Antibody variants against a cold-shock domain

How can an antibody grip a surface where aromatic rings lie among lysines, aspartates and glutamines? Covering the rings sheds water favorably, but polar groups covered along with them need new partners. The target posing this problem is a cold-shock DNA-binding domain protein from Rhodospirillales.

Target sequence: MAFGTVKWFNATKGYGFIQPEDGSKDVFLHVSDVQRSGLREPREGERLQYDLQQGQQGKVSATNLRQA

Starting antibody Fv: VH: QVQLVESGGGVVRPGRSLRLSCAASGFTFSSYPMNWVRQAPGKGLEWVAYINKDGSEKYYRDSVKGRFTISRDDSKNTLYLQMNSLRTEDTAVYYCARLNVPDLDDDHDWVFESVWGLGTTVTVSS VL: DIVMTQSPLSLSVTPGEPASISCRSSQSLVASSSYSDLDWYLQKPGHSPQLLIYLSSFRASGVPDRFSGSGSGTEYTLKISRVEAEDVGVYYCMQDLRPPLTFGQGTKLEIK

Computed backbone of the complex, before any changes:
């Protein structure tokens, strides 16, 4: 369970990034998780609640998105 | 397997036209934006044109605007490049490319992928 | 247009030794995220380009960990910790921040 602010989301490319409130590295946000979570296209500055999914090379992505 | 196959290249005189085709297989073509990238003999890579997945947005490098038209036919899984008013500087190998599309793998790890065809050669000479 | 400038344009390396390639952009490639829209491609002799590194520092699938990318803003570096014979080819940086997409001039890597 984490909180962060949408840095940007590019609907054409189908992804964006969230800036975590704890100051950790930006979290990848894929359009499929937005749609799966029932949300409209995220806007810059929007605060989200989400679960972190760890990947390789120190990558993290957001799942189970909710309006904060 | 994911594959892109270009065709339609050839040798033509300046001012003539060619239509390049790119047949896609092994992925859902209609879900992806597509690009043409070219490489003149002994030179580097040069982006030519882009089309988004529904065809509503198209971008071109300045040197081809008004002469080249990118299009797609999703029912045939085919990308096209109509090249009119060809010039000697258009001589190149033309690649069909699915560039840097973010996706999620089975472990929900984010990855970027690119897929390139083998290219088709266009030679414009008098 | 964002101009991408690579150095060196040619590099001759003894197998097992490191190699380093620089790429400079005329404008910052940092979007509104902490990641840069800078990719590295390898074109092996007689082949189409293949993606090596995306967003300046992440290896593409199947790329060995001897390849690493770094940099931010306008300055980027690709490093190969131990060059192998299969690494021969031309390396390109590319910006994907905004159209027109632009490539560096290429760096030809050869084995001594």
């Amino acid at each position: 369970m984490a909180f962060g602010t949408v840095k940007w989301f590019n609907a054409t490319k189908g992804y964006g990034f969230i800036q975590p409130e704890d100051g950790s590295k930006d979290v990848f946000l894929h359009v499929s998780d937005v749609q799966r979570s029932g949300l409209r296209e995220p806007r810059e500055g929007e605060r989200l609640q989400y679960d972190l999914q760890q990947g390789q090379q120190g990558k993290v992505s957001a799942t189970n998105l909710r309006q904060a | 397997q994911v594959q892109l196959v270009e065709s339609g290249g050839g040798v033509v005189r300046p001012g003539r036209s060619l239509r390049l085709s790119c047949a896609a297989s092994g992925f859902t073509f209609s879900s992806y934006p597509m690009n043409w990238v070219r490489q003149a003999p002994g030179k580097g890579l040069e982006w030519v044109a882009y089309i988004n997945k529904d065809g509503s947005e198209k971008y071109y490098r300045d040197s081809v605007k008004g002469r080249f038209t990118i299009s797609r036919d999703d029912s045939k899984n085919t990308l096209y490049l109509q090249m009119n008013s060809l010039r000697t500087e258009d001589t190149a190998v033309y690649y069909c490319a699915r560039l840097n599309v973010p996706d999620l793998d089975d472990d929900h790890d984010w990855v970027f992928e690119s897929v390139w065809g083998l290219g088709t050669t266009v030679t414009v000479s008098s | 247009d964002i101009v991408m400038t690579q150095s060196p344009l040619s590099l001759s390396v003894t197998p097992g030794e490191p190699a380093s390639i620089s790429c400079r952009s005329s404008q910052s490639l940092v979007a509104s995220s902490s990641y840069s829209d800078l990719d590295w491609y390898l074109q092996k002799p007689g082949h189409s380009p293949q993606l090596l590194i995306y967003l300046s520092s992440f290896r593409a699938s199947g790329v060995p960990d001897r390849f690493s990318g770094s940099g931010s803003g306008t300055e980027y570096t690709l490093k190969i910790s131990r060059v192998e014979a299969e690494d021969v080819g031309v390396y390109y940086c590319m910006q994907d921040l905004r159209p027109p997409l632009t490539f560096g001039q290429g760096t030809k890597l050869e084995i001594k």

Every structure and outcome here is a computed prediction, with no laboratory measurement behind it. Numbering runs sequentially along each chain. Antibody residues are marked heavy-chain or light-chain, and unmarked residues are the target's. Each round is built on the running best and compared with it.

1. Heavy-chain Asp109 in CDR-H3 forms a salt bridge with Lys59, touches Gly55 and hydrogen-bonds to the Gln56 backbone. Light-chain Asp37 in CDR-L1 grazes Lys13 and Tyr15. Should heavy-chain Asp109Ile and light-chain Asp37Met go forward together? No; they are predicted to undermine binding. No reliable pose emerges. The lost salt bridge may matter, but neither swap is tested alone.

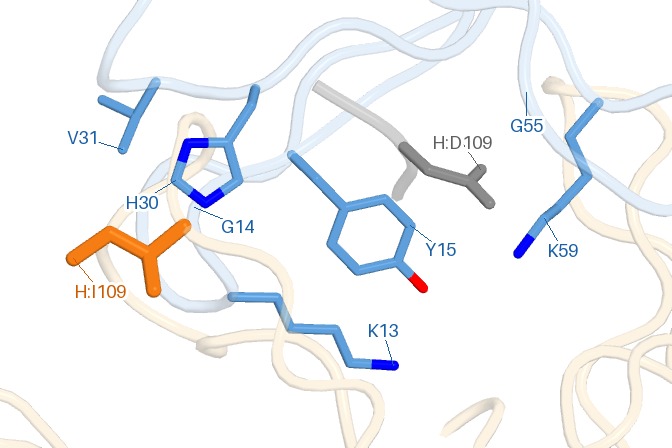
Heavy-chain Asp109Ile is overlaid on the earlier pose, with the old side chain gray, the new one orange and target residues, including Gly55 and Lys59, blue. In every panel, a dashed line is a polar contact in that particular model; the description keeps to bonds found in a majority of the models.

2. Light-chain Arg59 in CDR-L2 hydrogen-bonds through its backbone to Gln57. Is predicted binding lower or higher after light-chain Arg59Gln? Neither; it is about the same, and the running best stays. The glutamine makes no lasting contact and some CDR-L1 contacts fade, suggesting that these are dispensable here.

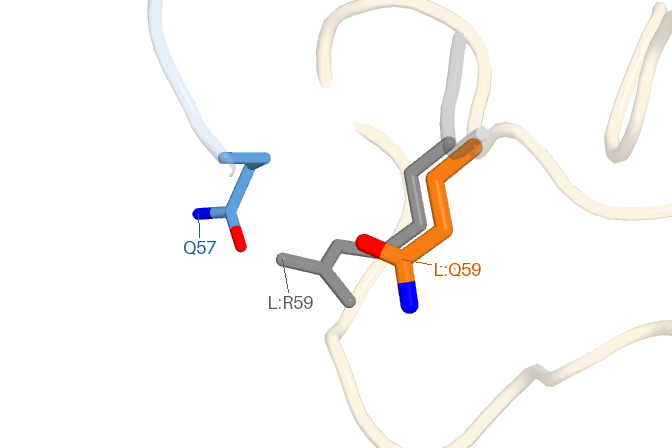
Light-chain Arg59Gln is shown with target Gln57.

3. Heavy-chain Asp103 in CDR-H3 brushes His30, while heavy-chain Asp109 pairs with Lys59. Do heavy-chain Asp103Glu and Asp109Tyr leave binding intact? No, modelled binding is impaired. The pose is uncertain. Both weaker variants so far remove the same salt bridge, which implicates it without isolating it.

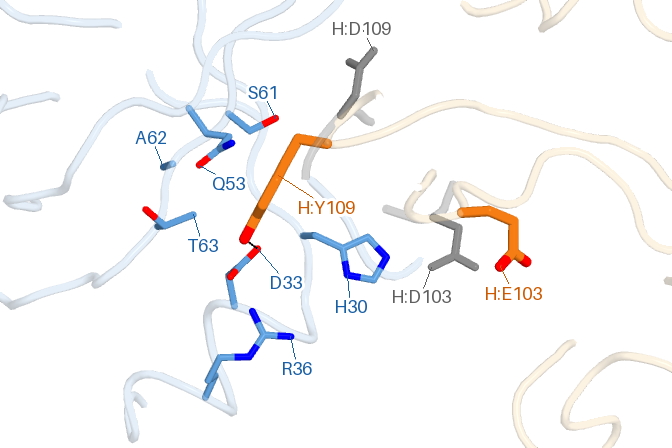
Heavy-chain Asp103Glu and Asp109Tyr are shown with target residues including His30, Asp33 and Gln53.

4. Light-chain Asp37 makes only glancing contact with Lys13 and Tyr15. Is binding impaired by light-chain Asp37Leu? Not at all; predicted binding is greatly enhanced, and this becomes the running best. The leucine rests against Trp8 and Tyr15. Light-chain Ala31 and Ser32 now meet Phe17, and heavy-chain Phe112 reaches Phe28. A hydrocarbon probably suits these rings better than a carboxylate, which is costly to strip of water.

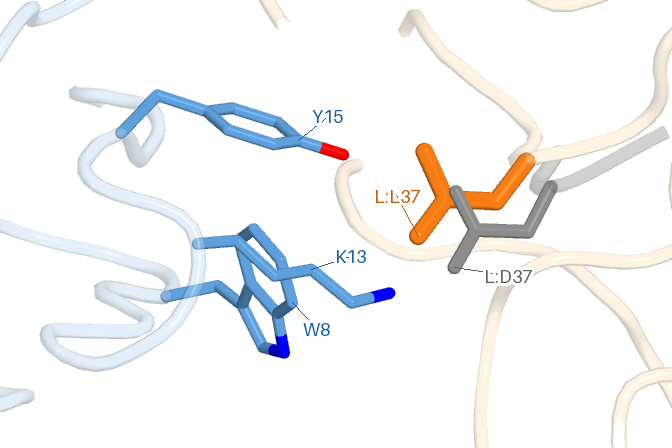
Light-chain Asp37Leu is shown with target Trp8, Lys13 and Tyr15.

5. Light-chain Ser32 in CDR-L1 lies against Phe17 and hydrogen-bonds to Asp26. Should light-chain Ser32Asn be adopted? No; it is expected to weaken binding. The asparagine only skims Lys7, Trp8 and Glu44, and light-chain Ala31 leaves Phe17. The larger amide may not fit where the small hydroxyl does.

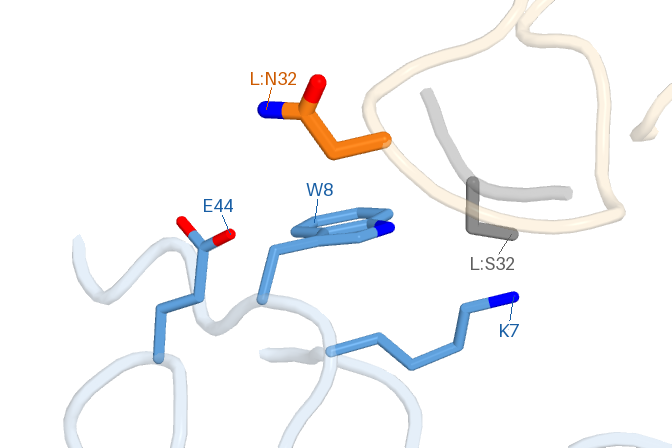
Light-chain Ser32Asn is shown with target Lys7, Trp8 and Glu44, the old binder overlaid on the new pose.

6. Light-chain Tyr35 in CDR-L1 touches Phe17, Lys25 and Asp26, hydrogen-bonding to the Asp26 backbone. Light-chain Asp96 in CDR-L3 holds Lys13 by a salt bridge and a backbone hydrogen bond. Is predicted binding lower or higher after light-chain Tyr35Phe and Asp96Tyr? Much lower. The antibody cannot be placed with confidence. The lost hydroxyl, the lost charge or both could be responsible.

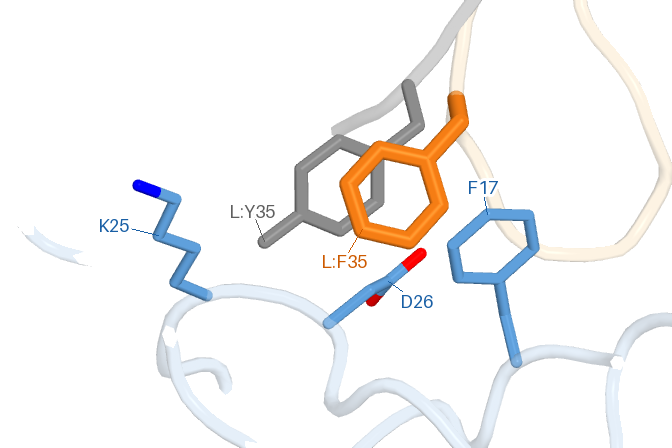
Light-chain Tyr35Phe is overlaid on the earlier pose with target Phe17, Lys25 and Asp26.

7. Light-chain Ser34 hydrogen-bonds to Asp26, as does light-chain Tyr35, which also covers Phe17. Do light-chain Ser34Tyr and Tyr35Arg leave binding intact? No, computed binding is severely impaired. There is no dependable pose to read. Arginine might be unwelcome beside Lys25, but the two effects cannot be separated.

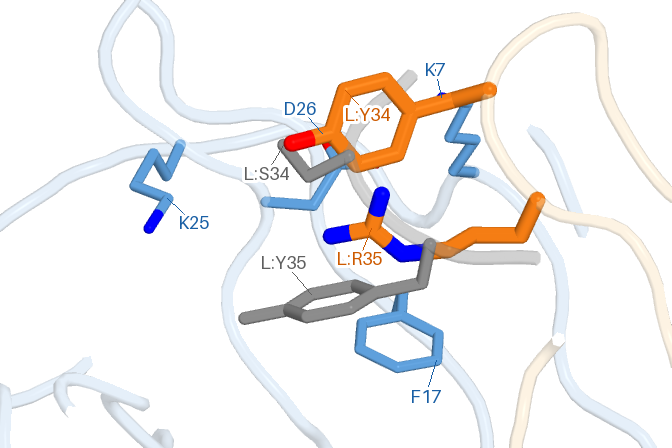
Light-chain Ser34Tyr and Tyr35Arg are shown with target Lys7, Phe17, Lys25 and Asp26.

8. Heavy-chain Trp110 in CDR-H3 lies against Phe28 and Lys59 and hydrogen-bonds to the Val60 backbone. Light-chain Phe58 in CDR-L2 touches Gln57 and Lys59. Is binding impaired by heavy-chain Trp110Phe with light-chain Phe58Leu? No; it is enhanced in the prediction, and both join the running best. The smaller side chains keep their packing partners, though the Val60 bond goes. Heavy-chain Leu104 gains Phe28, and heavy-chain His108 bonds to Ser61. Less bulk may let CDR-H3 settle better, though the credit belongs to the pair.

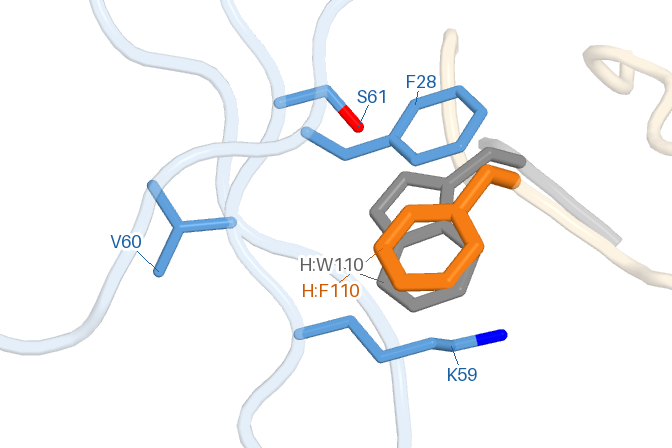
Heavy-chain Trp110Phe is shown with target Phe28, Lys59, Val60 and Ser61.

9. Light-chain Leu37 now touches Trp8 and Lys13, and light-chain Asp96 pairs with that lysine. Should light-chain Leu37Tyr and Asp96Ile go forward? No; they are predicted to undermine binding badly. With no trustworthy pose, crowding near Trp8 and an unpaired Lys13 remain only plausible causes.

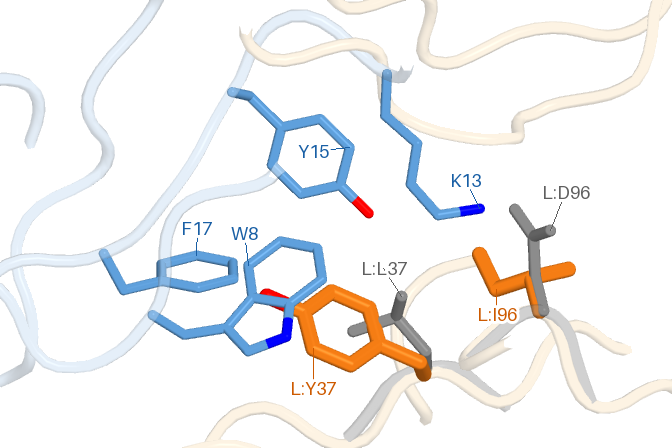
Light-chain Leu37Tyr and Asp96Ile are overlaid on the earlier pose with target Trp8, Lys13, Tyr15 and Phe17.

10. Light-chain Tyr35 rests on Phe17. Is modelled binding lower or higher after light-chain Tyr35Asp? Far lower. The complex has no clear arrangement. Aspartate probably both forfeits the ring contact and brings a repelling charge near Asp26.

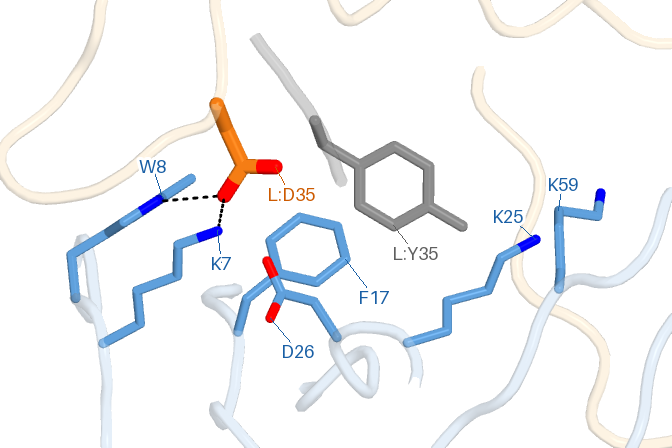
Light-chain Tyr35Asp is shown with target residues including Phe17, Lys25 and Asp26.

11. Light-chain Asp96 balances the charge of Lys13. Does light-chain Asp96Trp leave binding intact? No, predicted binding falls steeply. The pose is unresolved, but this swap isolates the position. Tyrosine, isoleucine and tryptophan all remove the charge and add bulk, so a small acid is probably what fits.

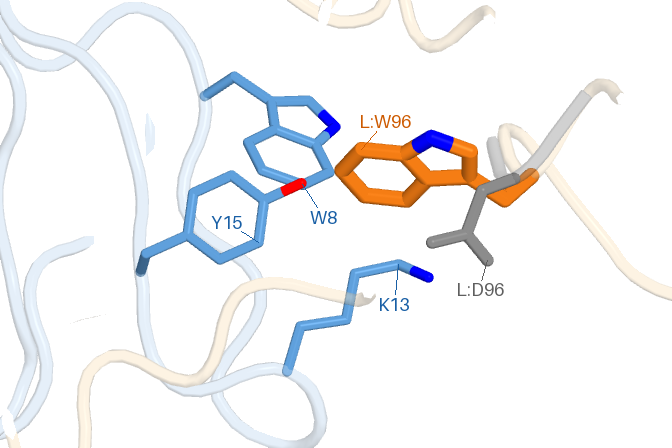
Light-chain Asp96Trp is overlaid on the earlier pose with target Trp8, Lys13 and Tyr15.

12. Heavy-chain His108 in CDR-H3 hydrogen-bonds to Asp33 and Ser61 and touches Gln53 and Thr63. Light-chain Ser33 bonds to Gln19 and Asp26. Is binding impaired by heavy-chain His108Ile with light-chain Ser33Lys? Yes, heavily, according to the prediction. The isoleucine merely brushes Gln53 and Ser61, while the lysine keeps Asp26 and trades Gln19 for the Gly23 backbone. Losing the histidine's polar contacts is a likely cause, though the lysine may contribute.

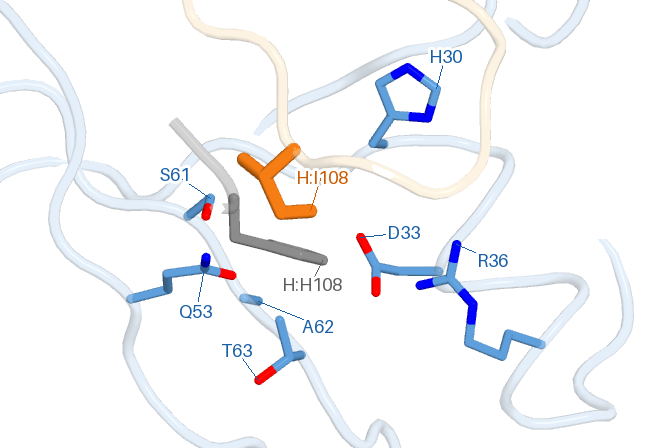
Heavy-chain His108Ile is shown with target residues including Asp33, Gln53, Ser61 and Thr63.

13. Heavy-chain Tyr50 in CDR-H2 touches Thr12, and heavy-chain His108 bonds to Asp33. Should heavy-chain Tyr50Asn and His108Gln be adopted? No; computed binding weakens. The asparagine finds no stable partner, and the glutamine only grazes Gln53. Polarity alone seems not to reproduce the histidine's contacts, although the lost tyrosine may also count.

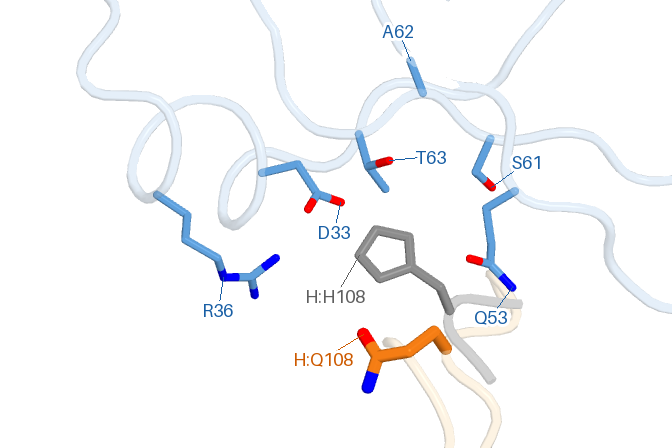
Heavy-chain His108Gln is shown with target residues including Asp33, Gln53 and Thr63.

14. Heavy-chain Pro102 in CDR-H3 nestles among Tyr15, Phe28 and His30, and light-chain Arg59 contacts Gln57. Is predicted binding lower or higher after heavy-chain Pro102Glu with light-chain Arg59Gln? Much lower. No convincing pose results. The light-chain swap is neutral on the earlier design of round 2, so suspicion falls on replacing a rigid, nonpolar ring with a charge among aromatics.

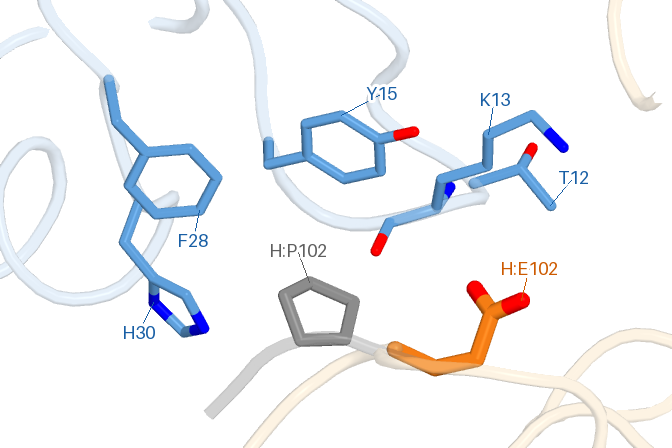
Heavy-chain Pro102Glu is overlaid on the earlier pose with target residues including Tyr15, Phe28 and His30.

15. Light-chain Tyr35 still covers Phe17. Does light-chain Tyr35Phe alone leave binding intact? No, modelled binding is impaired. The phenylalanine keeps Phe17 and adds Asp26, while heavy-chain Leu104 loses Phe28 and light-chain Ser34 loses Lys25. The hydroxyl appears to matter, but the local contacts do not explain why.

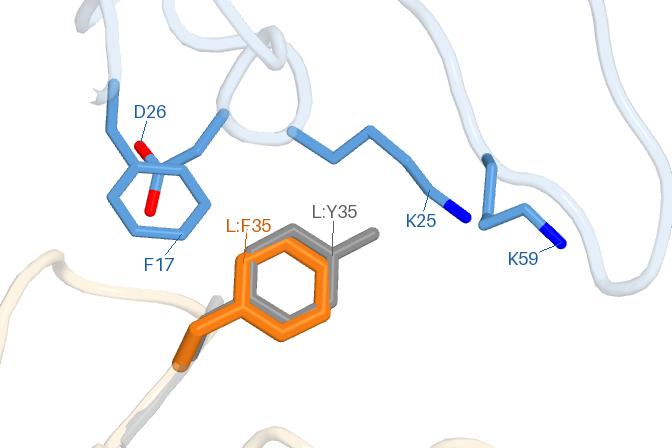
Light-chain Tyr35Phe is shown with target Phe17, Lys25, Asp26 and Lys59.

16. Heavy-chain Phe112 in CDR-H3 touches Tyr15 and Phe28. Light-chain Ser34 touches Lys25 and hydrogen-bonds to Asp26. Is binding impaired by heavy-chain Phe112Ile with light-chain Ser34Tyr? Not at all; predicted binding improves, and both enter the running best. The isoleucine keeps only Tyr15 and the tyrosine only Lys25. However, heavy-chain Pro102 trades Phe28 for Lys13 and Gly14, and heavy-chain Phe110 gains Tyr15. This repacking may explain the pair's benefit. The result also points to the arginine as the likelier problem in round 7.

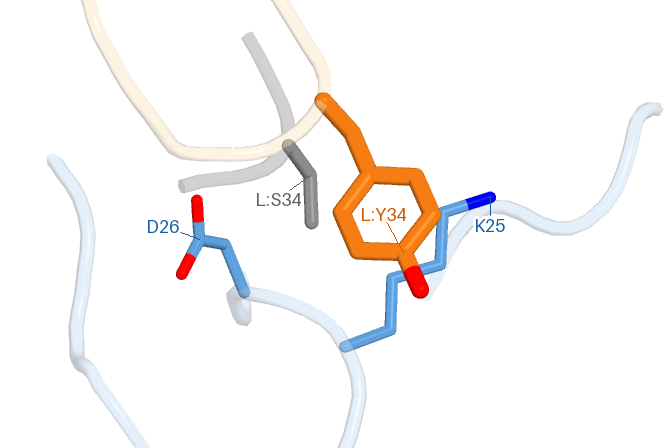
Light-chain Ser34Tyr is shown with target Lys25 and Asp26.

17. Heavy-chain Phe110 sits among Tyr15, Phe28 and His30. Should heavy-chain Phe110Tyr go forward? No; it is predicted to weaken binding sharply. Of those rings the tyrosine keeps only Phe28, though its backbone bonds to Lys59, and heavy-chain Ile112 loses Tyr15. The added hydroxyl probably fits poorly in this cluster and shifts the loop.

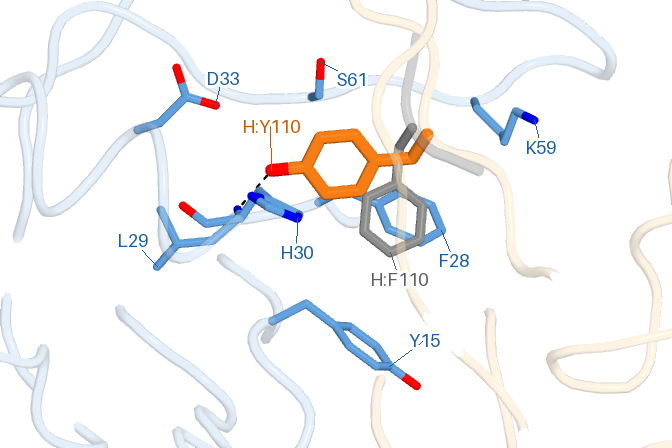
Heavy-chain Phe110Tyr is shown with target residues including Tyr15, Phe28, His30 and Lys59.

The best design overall is that of round 16, predicted to bind far better than the start. It carries heavy-chain Trp110Phe and Phe112Ile with light-chain Ser34Tyr, Asp37Leu and Phe58Leu.

Final sequence: VH: QVQLVESGGGVVRPGRSLRLSCAASGFTFSSYPMNWVRQAPGKGLEWVAYINKDGSEKYYRDSVKGRFTISRDDSKNTLYLQMNSLRTEDTAVYYCARLNVPDLDDDHDFVIESVWGLGTTVTVSS VL: DIVMTQSPLSLSVTPGEPASISCRSSQSLVASSYYSLLDWYLQKPGHSPQLLIYLSSLRASGVPDRFSGSGSGTEYTLKISRVEAEDVGVYYCMQDLRPPLTFGQGTKLEIK

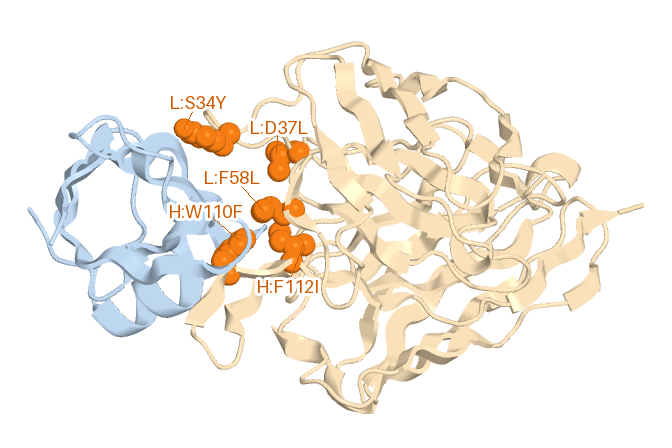
The whole final complex shows the target in pale blue, the binder in pale orange and side chains that differ from the start as orange spheres.

The predictions favor nonpolar cover for the target's aromatic face. Leucine at light-chain 37, near Trp8, has the clearest single-swap benefit. Proline at heavy-chain 102 and phenylalanine at heavy-chain 110 cover Tyr15 and His30, while tyrosine at light-chain 35 covers Phe17 and Phe28. Isoleucine at heavy-chain 112, leucine at light-chain 58 and tyrosine at light-chain 34 are supported only as members of pairs.

Around that face, the predictions favor matched polar partners: light-chain Asp96 for Lys13 and the small light-chain Ser32 for Asp26. Paired swaps also suggest keeping heavy-chain Asp109 for Lys59 and heavy-chain His108 for Asp33. The modelled results argue against replacing those partners with bulky or nonpolar residues, placing charges against the rings, adding a hydroxyl at heavy-chain 110, or removing the one at light-chain 35.